The target was a bacterial RNA-binding protein, possibly a single domain of a longer chain. Its binding site was a largely helical, hydrophobic surface bordered by polar and charged side chains.

Target sequence: MVELEKVLLNLVTPMVEEANSLDVRQMPSLNENEIILYVYAKSEDVARLIGRQGSMASALRQMMSIASRIEDKKITIKFETLTL

Starting binder, a 94-residue minibinder: EEDVEEFIEEIEEISEKGSGVLAKLLRRLLKRLEEAGVPKAAIESMIELVIEEISDALEDEDDDDDDSAVSKLESAAASALKWAAGFQRFRQSR

Here is the predicted structure of the unmutated complex.
């Protein structure tokens, strides 16, 4: 069984400077055919995860699309800045 | 500990012992990720996703076509290497 939150965390952790502020959570969805994963990080780390022209976010989403085929669900990845 | 190599050995068992194509592609991907400096935990997660997808394709006896599993592996490898390339640029910029 693939643990999506752990996989996504392992992929994003090396890309951030403040790993202590990094958090990956699966959020509830009204659509049972959809899995929504949120990556929370400090503003500068979110920018790194998106990358120039969104290139890093695109690569990350492509990796997670493998899990979409395994789970037979749409997986959506969203990046949010911490508002503390 | 060599958990990733154990996964690759299991794939050689699954992918029919005459071909070895999937195992070779997986070992090449692993080597390139290690050469890029990708941390072990990220490599293991990437390989775990790839192995799960390929294992499902190989266990489906209705699909006799190894090309389907190879195509999925090549697509997954391209995605992993794209991530690795971005990671290398990120590290070099700092």
């Amino acid at each position: 069984m693939v643990e999506l939150e752990k996989v996504l965390l392992n992929l994003v952790t090396p890309m951030v400077e403040e790993a202590n502020s990094l958090d990956v959570r699966q959020m509830p969805s009204l659509n049972e055919n959809e899995i929504i994963l949120y990556v929370y990080a400090k503003s500068e780390d979110v920018a790194r995860l998106i990358g120039r022209q969104g290139s890093m976010a695109s690569a990350l989403r492509q990796m997670m699309s493998i899990a979409s085929r395994i789970e037979d669900k749409k997986i959506t990845i969203k990046f949010e800045t911490l508002t503390l | 500990e060599e958990d990733v190599e154990e996964f690759i050995e299991e794939i050689e068992e699954i992918s029919e012992k005459g071909s070895g194509v999937l195992a070779k592609l997986l070992r090449r991907l692993l080597k390139r990720l290690e050469e890029a400096g990708v941390p072990k935990a990220a490599i293991e997660s990437m390989i775990e996703l790839v192995i799960e997808e390929i294992s499902d394709a190989l266990e489906d006896e209705d699909d006799d076509d190894d090309d389907s599993a190879v195509s999925k592996l090549e697509s997954a490898a391209a995605s992993a290497l794209k991530w690795a390339a971005g990671f290398q640029r990120f590290r070099q910029s700092r």

All structures and outcomes reported here were model predictions, unverified by experiment. The binder met the target mainly through helices 3 and 4, covering a patch that included target L11, P14, M15, M63 and I66. Changes and numbered positions below always refer to the binder.

The first mutant combined E to S at position 53, K to G at position 82 and W to F at position 83, and was predicted to hold the target more tightly than the starting design. Like the tryptophan, F83 contacted target L11, M15 and L60, but it exchanged P14 and M56 for A59 and M63. Binder S53 kept target I70 while giving up I66 and a salt bridge to R69, and binder G82 only grazed target A59. The smaller ring may have fitted the hydrophobic patch better, although no change was tested alone. All three were carried forward.

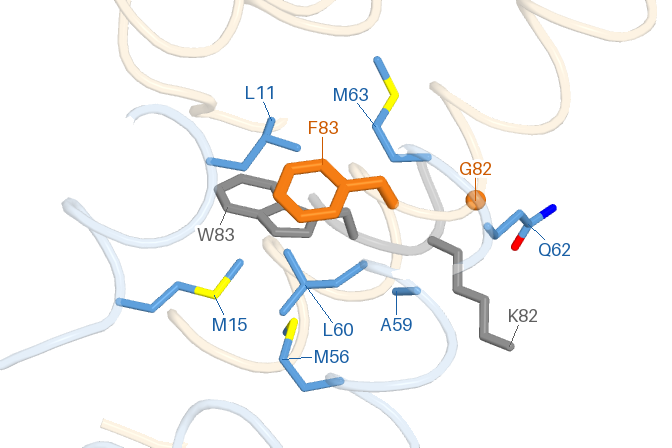
W to F at position 83 and K to G at position 82 near target L11, M15, A59 and M63, with old side chains gray, new ones orange and target residues blue. These views use one predicted model apiece and draw its polar contacts as dashes; the text goes by what most predictions agree on, which may be fewer bonds.

Changing D to V at position 56, K to V at position 72 and S to K at position 79 gave a predicted gain in affinity. Both valines packed against target R69, where their predecessors had made no stable contact. Binder K79 still lay against target Q62 and I66 and added a hydrogen bond to S65, plausibly because lysine carries a polar tip on a long nonpolar stem. This mutant became the best design so far.

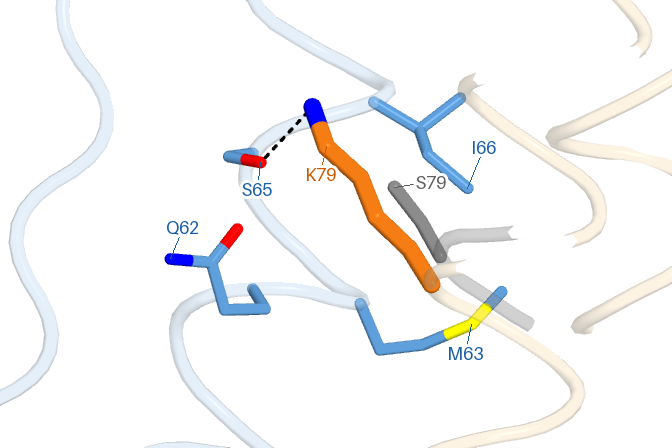
S to K at position 79 beside target Q62, S65 and I66.

A mutant with V to I at position 50, E to A at position 52 and I to V at position 54 performed on par with the best design so far in the model. Binder I50 reached target M63, A52 kept target I70 but lost V2, and position 54 stayed off the interface. Small packing gains and losses may have cancelled, and the changes were not kept.

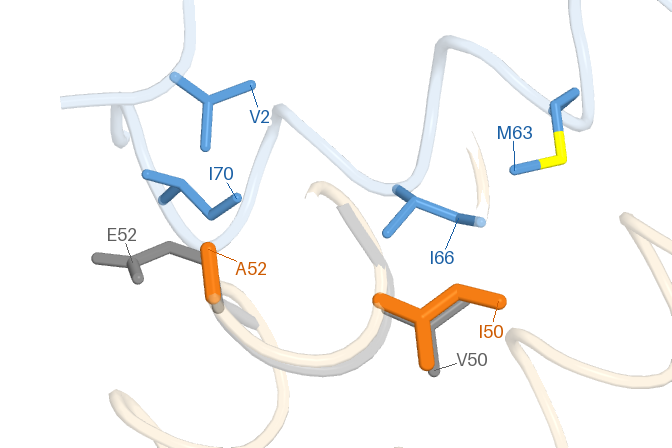
E to A at position 52 and V to I at position 50 with target V2, M63, I66 and I70.

The computed outcome of A to P at position 41, M to Y at position 46 and V to L at position 72 was negative for binding, and the mutant was set aside. Binder Y46 hydrogen-bonded to the backbone of target M63 but lost the methionine's contact with L11. Binder L72 reached target I66 as binder A76 and K79 lost it, while position 41 remained peripheral. A rigid tyrosine may have suited the space between target L11 and M63 less well than flexible methionine.

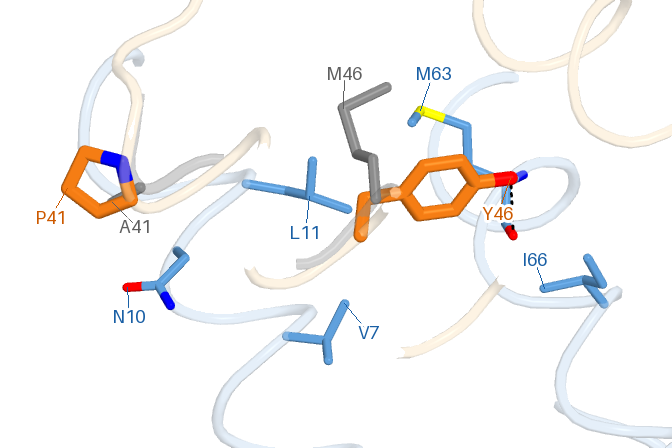
M to Y at position 46 and A to P at position 41 near target N10, L11 and M63.

Relative to the best design so far, M to K at position 46, E to R at position 52 and F to L at position 87 were predicted to bind far worse. The model found no reliable arrangement of the complex, so only the old contacts could be interpreted. Lysine would have brought a charge against target L11 and M63, and leucine removed the ring resting on target P14 and M15. The mutant was dropped.

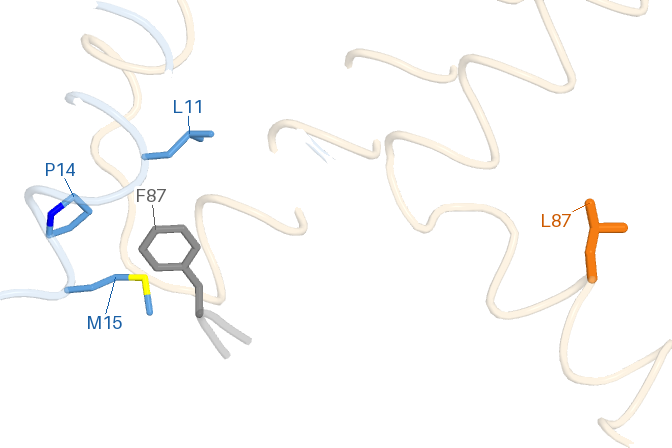
F to L at position 87, overlaid on the earlier design's pose, with target L11, P14 and M15.

Together, A to P at position 42, E to D at position 52 and K to Y at position 79 greatly loosened the predicted hold on the target and were rejected. The binder could not be placed with confidence. Proline may have distorted helix 3 where the alanine met target L11, and tyrosine may have been unable to reproduce the lysine's reach to target S65.

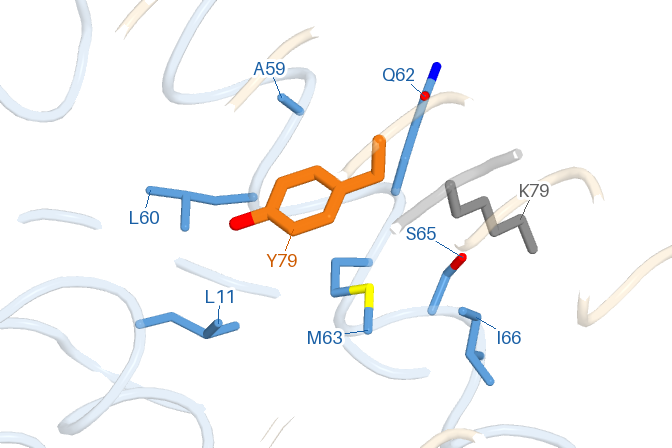
K to Y at position 79 near target Q62, S65 and I66.

Introducing D to E at position 60, A to R at position 80 and F to L at position 83 produced a large predicted loss of affinity, with no dependable binding geometry. Position 60 had lain outside the interface. The likelier causes were a long, charged arginine where alanine had sat against target M63, and the removal of the ring from the patch around target L11 and L60. None of the changes was retained.

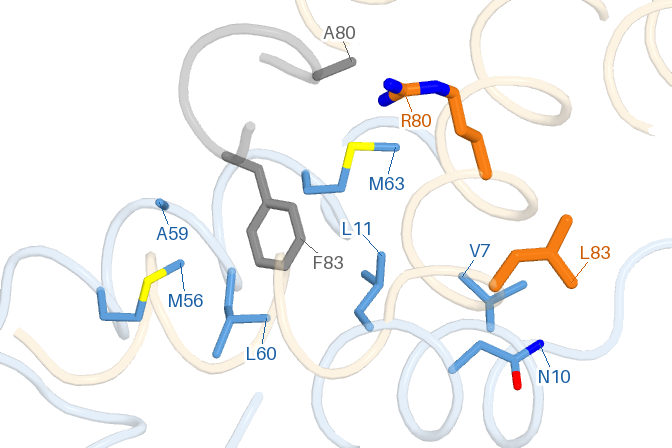
F to L at position 83 and A to R at position 80, overlaid on the earlier design's pose, with target L11, L60 and M63.

The mutant carrying E to Q at position 52, V to A at position 56 and F to R at position 90 performed far worse in the model than the best design so far and was discarded. Its placement was uncertain. Alanine offered less surface to target R69 than valine had, and arginine put a charge near the nonpolar target P14 and M15, but the responsible change could not be identified.

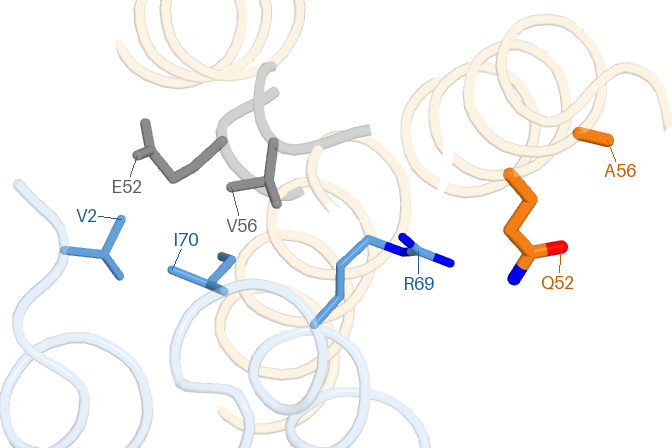
E to Q at position 52 and V to A at position 56, overlaid on the earlier design's pose, with target V2, R69 and I70.

For V to R at position 56, A to L at position 80 and F to M at position 83, the computed outcome was strongly negative. Binder R56 moved from target R69 to I70, hydrogen-bonding to its backbone, and binder L80 still touched target M63. Binder M83 kept target M15, A59 and L60 but lost L11 and M56. Methionine may have filled this patch less completely than phenylalanine, and leucine may have crowded target M63. The changes were not adopted.

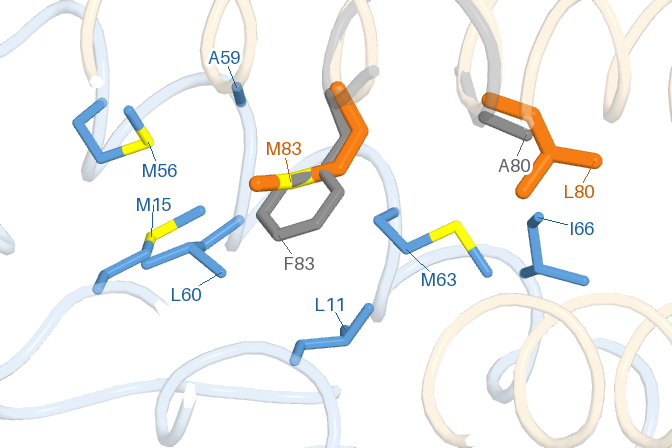
F to M at position 83 and A to L at position 80 among target L11, M15, M56, L60 and M63.

With P to S at position 39, M to E at position 46 and A to L at position 57, the binder was expected to bind far worse, and it was not pursued. No trustworthy complex emerged. Burying glutamate against target L11 and M63 would probably have been costly, and the loop proline that had rested on target P14 was also gone.

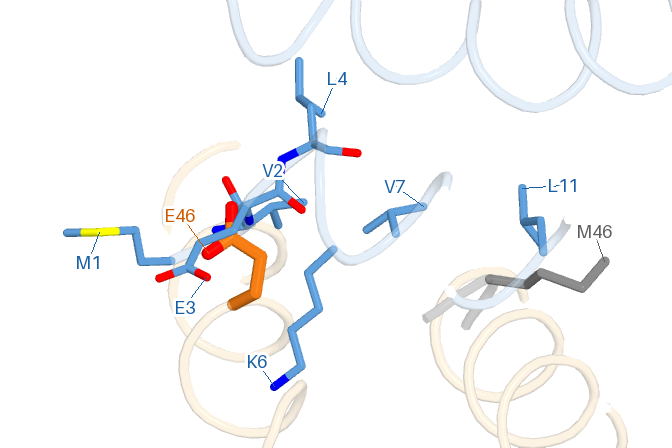
M to E at position 46, overlaid on the earlier design's pose, with target V7 and L11.

The changes A to W at position 42, S to T at position 53 and V to W at position 56 left the modelled hold much looser and were abandoned. The binder's position was poorly defined. Tryptophans replaced compact residues that had touched target L11 and R69, respectively, so excess bulk was a plausible cause.

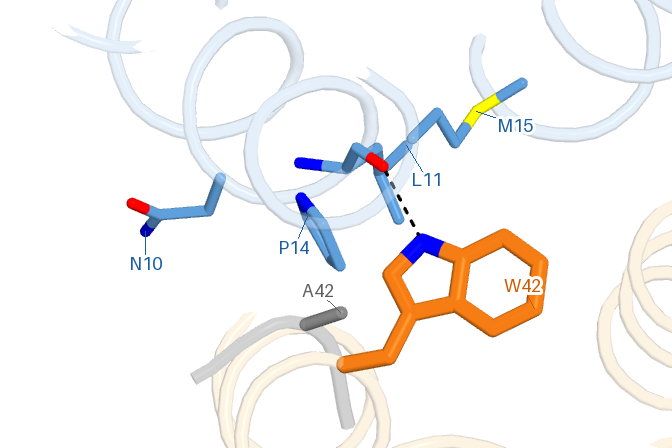
A to W at position 42 near target N10, L11 and P14.

A predicted affinity gain followed D to T at position 3, A to T at position 57 and G to A at position 86. Binder T57 packed and hydrogen-bonded with target R69, which alanine had only brushed. Binder A86 settled against target M56, as did F90, while F83 lost that contact. Binder V56 now packed on target I70, and position 3 stayed away from the target. The small additions probably filled gaps at the interface edge, and alanine may also have stabilized helix 4. This mutant became the best design so far.

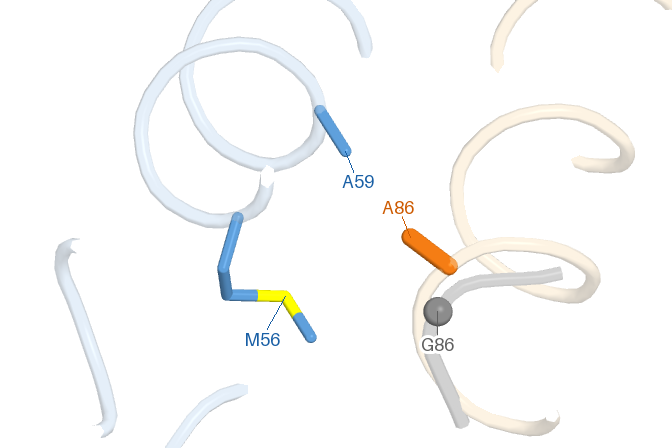
G to A at position 86 beside target M56 and A59.

Against the target, the mutant with V to F at position 56, K to M at position 79 and G to I at position 82 was predicted to perform far worse, and it was not kept. The model could not settle on a pose. Methionine lacked the amine that had bonded to target S65, and the larger residues may have crowded target I70 and A59.

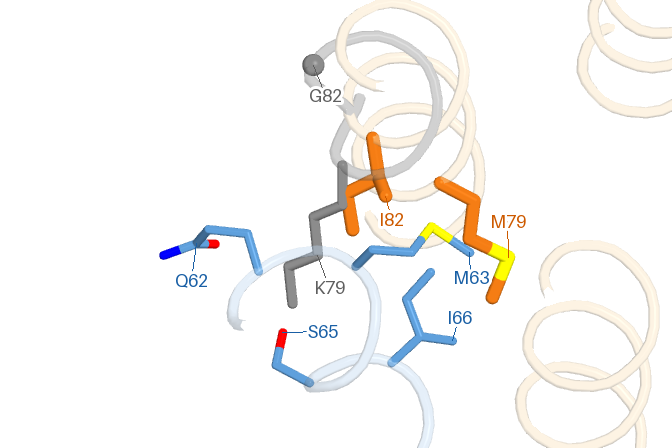
K to M at position 79 and G to I at position 82, overlaid on the earlier design's pose, with target Q62, S65 and I66.

The computed effect of M to E at position 46, A to G at position 80 and F to M at position 87 was strongly unfavorable, with no credible pose, and the mutant was rejected. Each change removed a side chain that had packed on the hydrophobic patch, from target L11 and M63 to P14 and M15. As in the earlier mutants with a charge at position 46, the accompanying changes could have shared the blame.

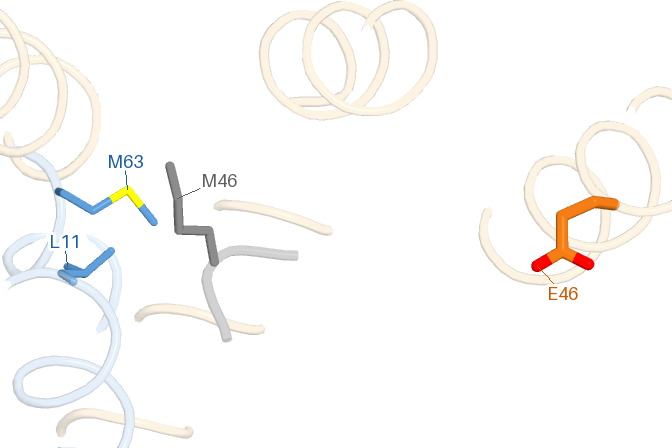
M to E at position 46, overlaid on the earlier design's pose, with target L11 and M63.

Compared with the best design so far, E to S at position 1, I to L at position 14 and K to E at position 40 were predicted to bind better, and they were carried forward. None of these positions made stable contact with the target before or after, so the contacts did not explain the gain.

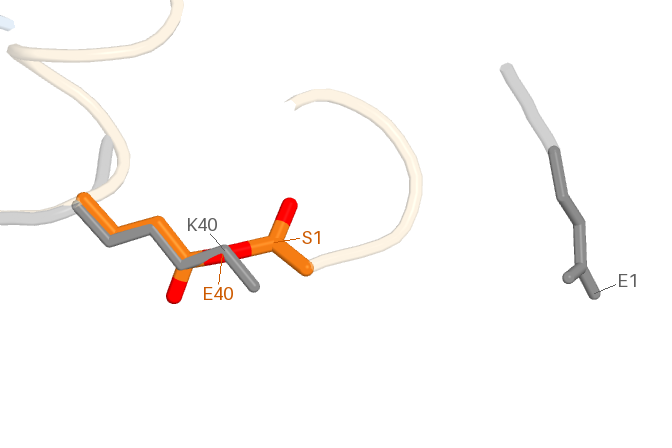
E to S at position 1 and K to E at position 40, with the old binder overlaid on the new pose and no target residue close enough to draw.

Combining L to V at position 58, D to E at position 67 and Q to G at position 88 left the predicted hold far looser, and the changes were dropped. These positions also lay off the interface, yet binder V56 lost target I70, V72 lost target R69, and K79 lost its hydrogen bond to target S65. Valine and glycine favor helices less than the residues they replaced, so the effect may have come through the binder's fold.

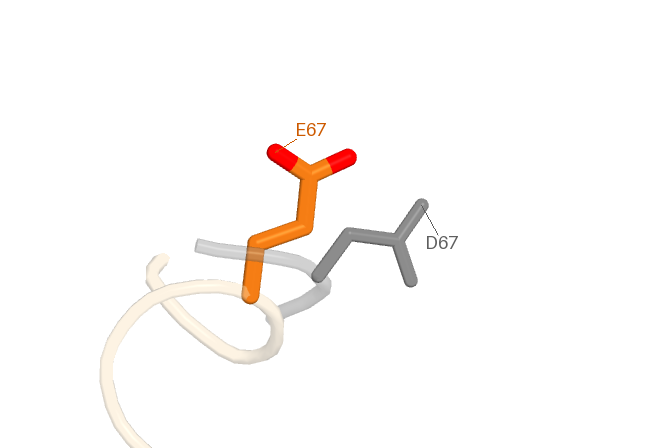
D to E at position 67, with no target residue close enough to draw.

The best design overall was the one produced by the changes at positions 1, 14 and 40, on top of those kept earlier. It was predicted to bind far better than the starting design, with a confidently modelled interface.

Final sequence: SETVEEFIEEIEELSEKGSGVLAKLLRRLLKRLEEAGVPEAAIESMIELVIESISVTLEDEDDDDDDSAVSVLESAAAKALGFAAAFQRFRQSR

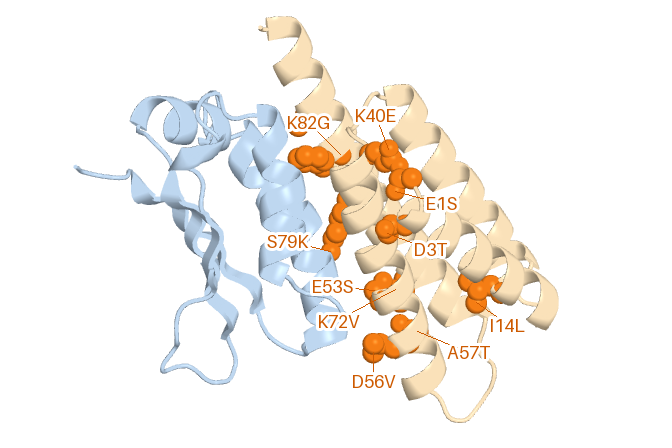
The final complex, with the target pale blue, the binder pale orange and side chains that differ from the start shown as orange spheres.

The predictions favored a closely fitted hydrophobic center, although changes were always made in groups and individual roles remained inferences. That center comprised binder M46 against target L11 and M63, L49 against target V2, I66, A67 and I70, and a small A80 against target M63. Aromatic rings completed it, with binder F83 on target L11 and L60, F87 on target P14 and M15, and F90 on target M15, R48 and M56. At the edges, the predictions favored compact binder residues (A42, S53, V56, V72, G82 and A86) and polar groups able to hydrogen-bond: binder S45 to target N10, T57 to target R69 and K79 to target S65. They argued against charge at position 46, replacing alanine at position 80, nonaromatic residues at positions 83 and 87, and bulk at positions 42, 56 and 82, and they suggested caution with helix-weakening residues even away from the interface.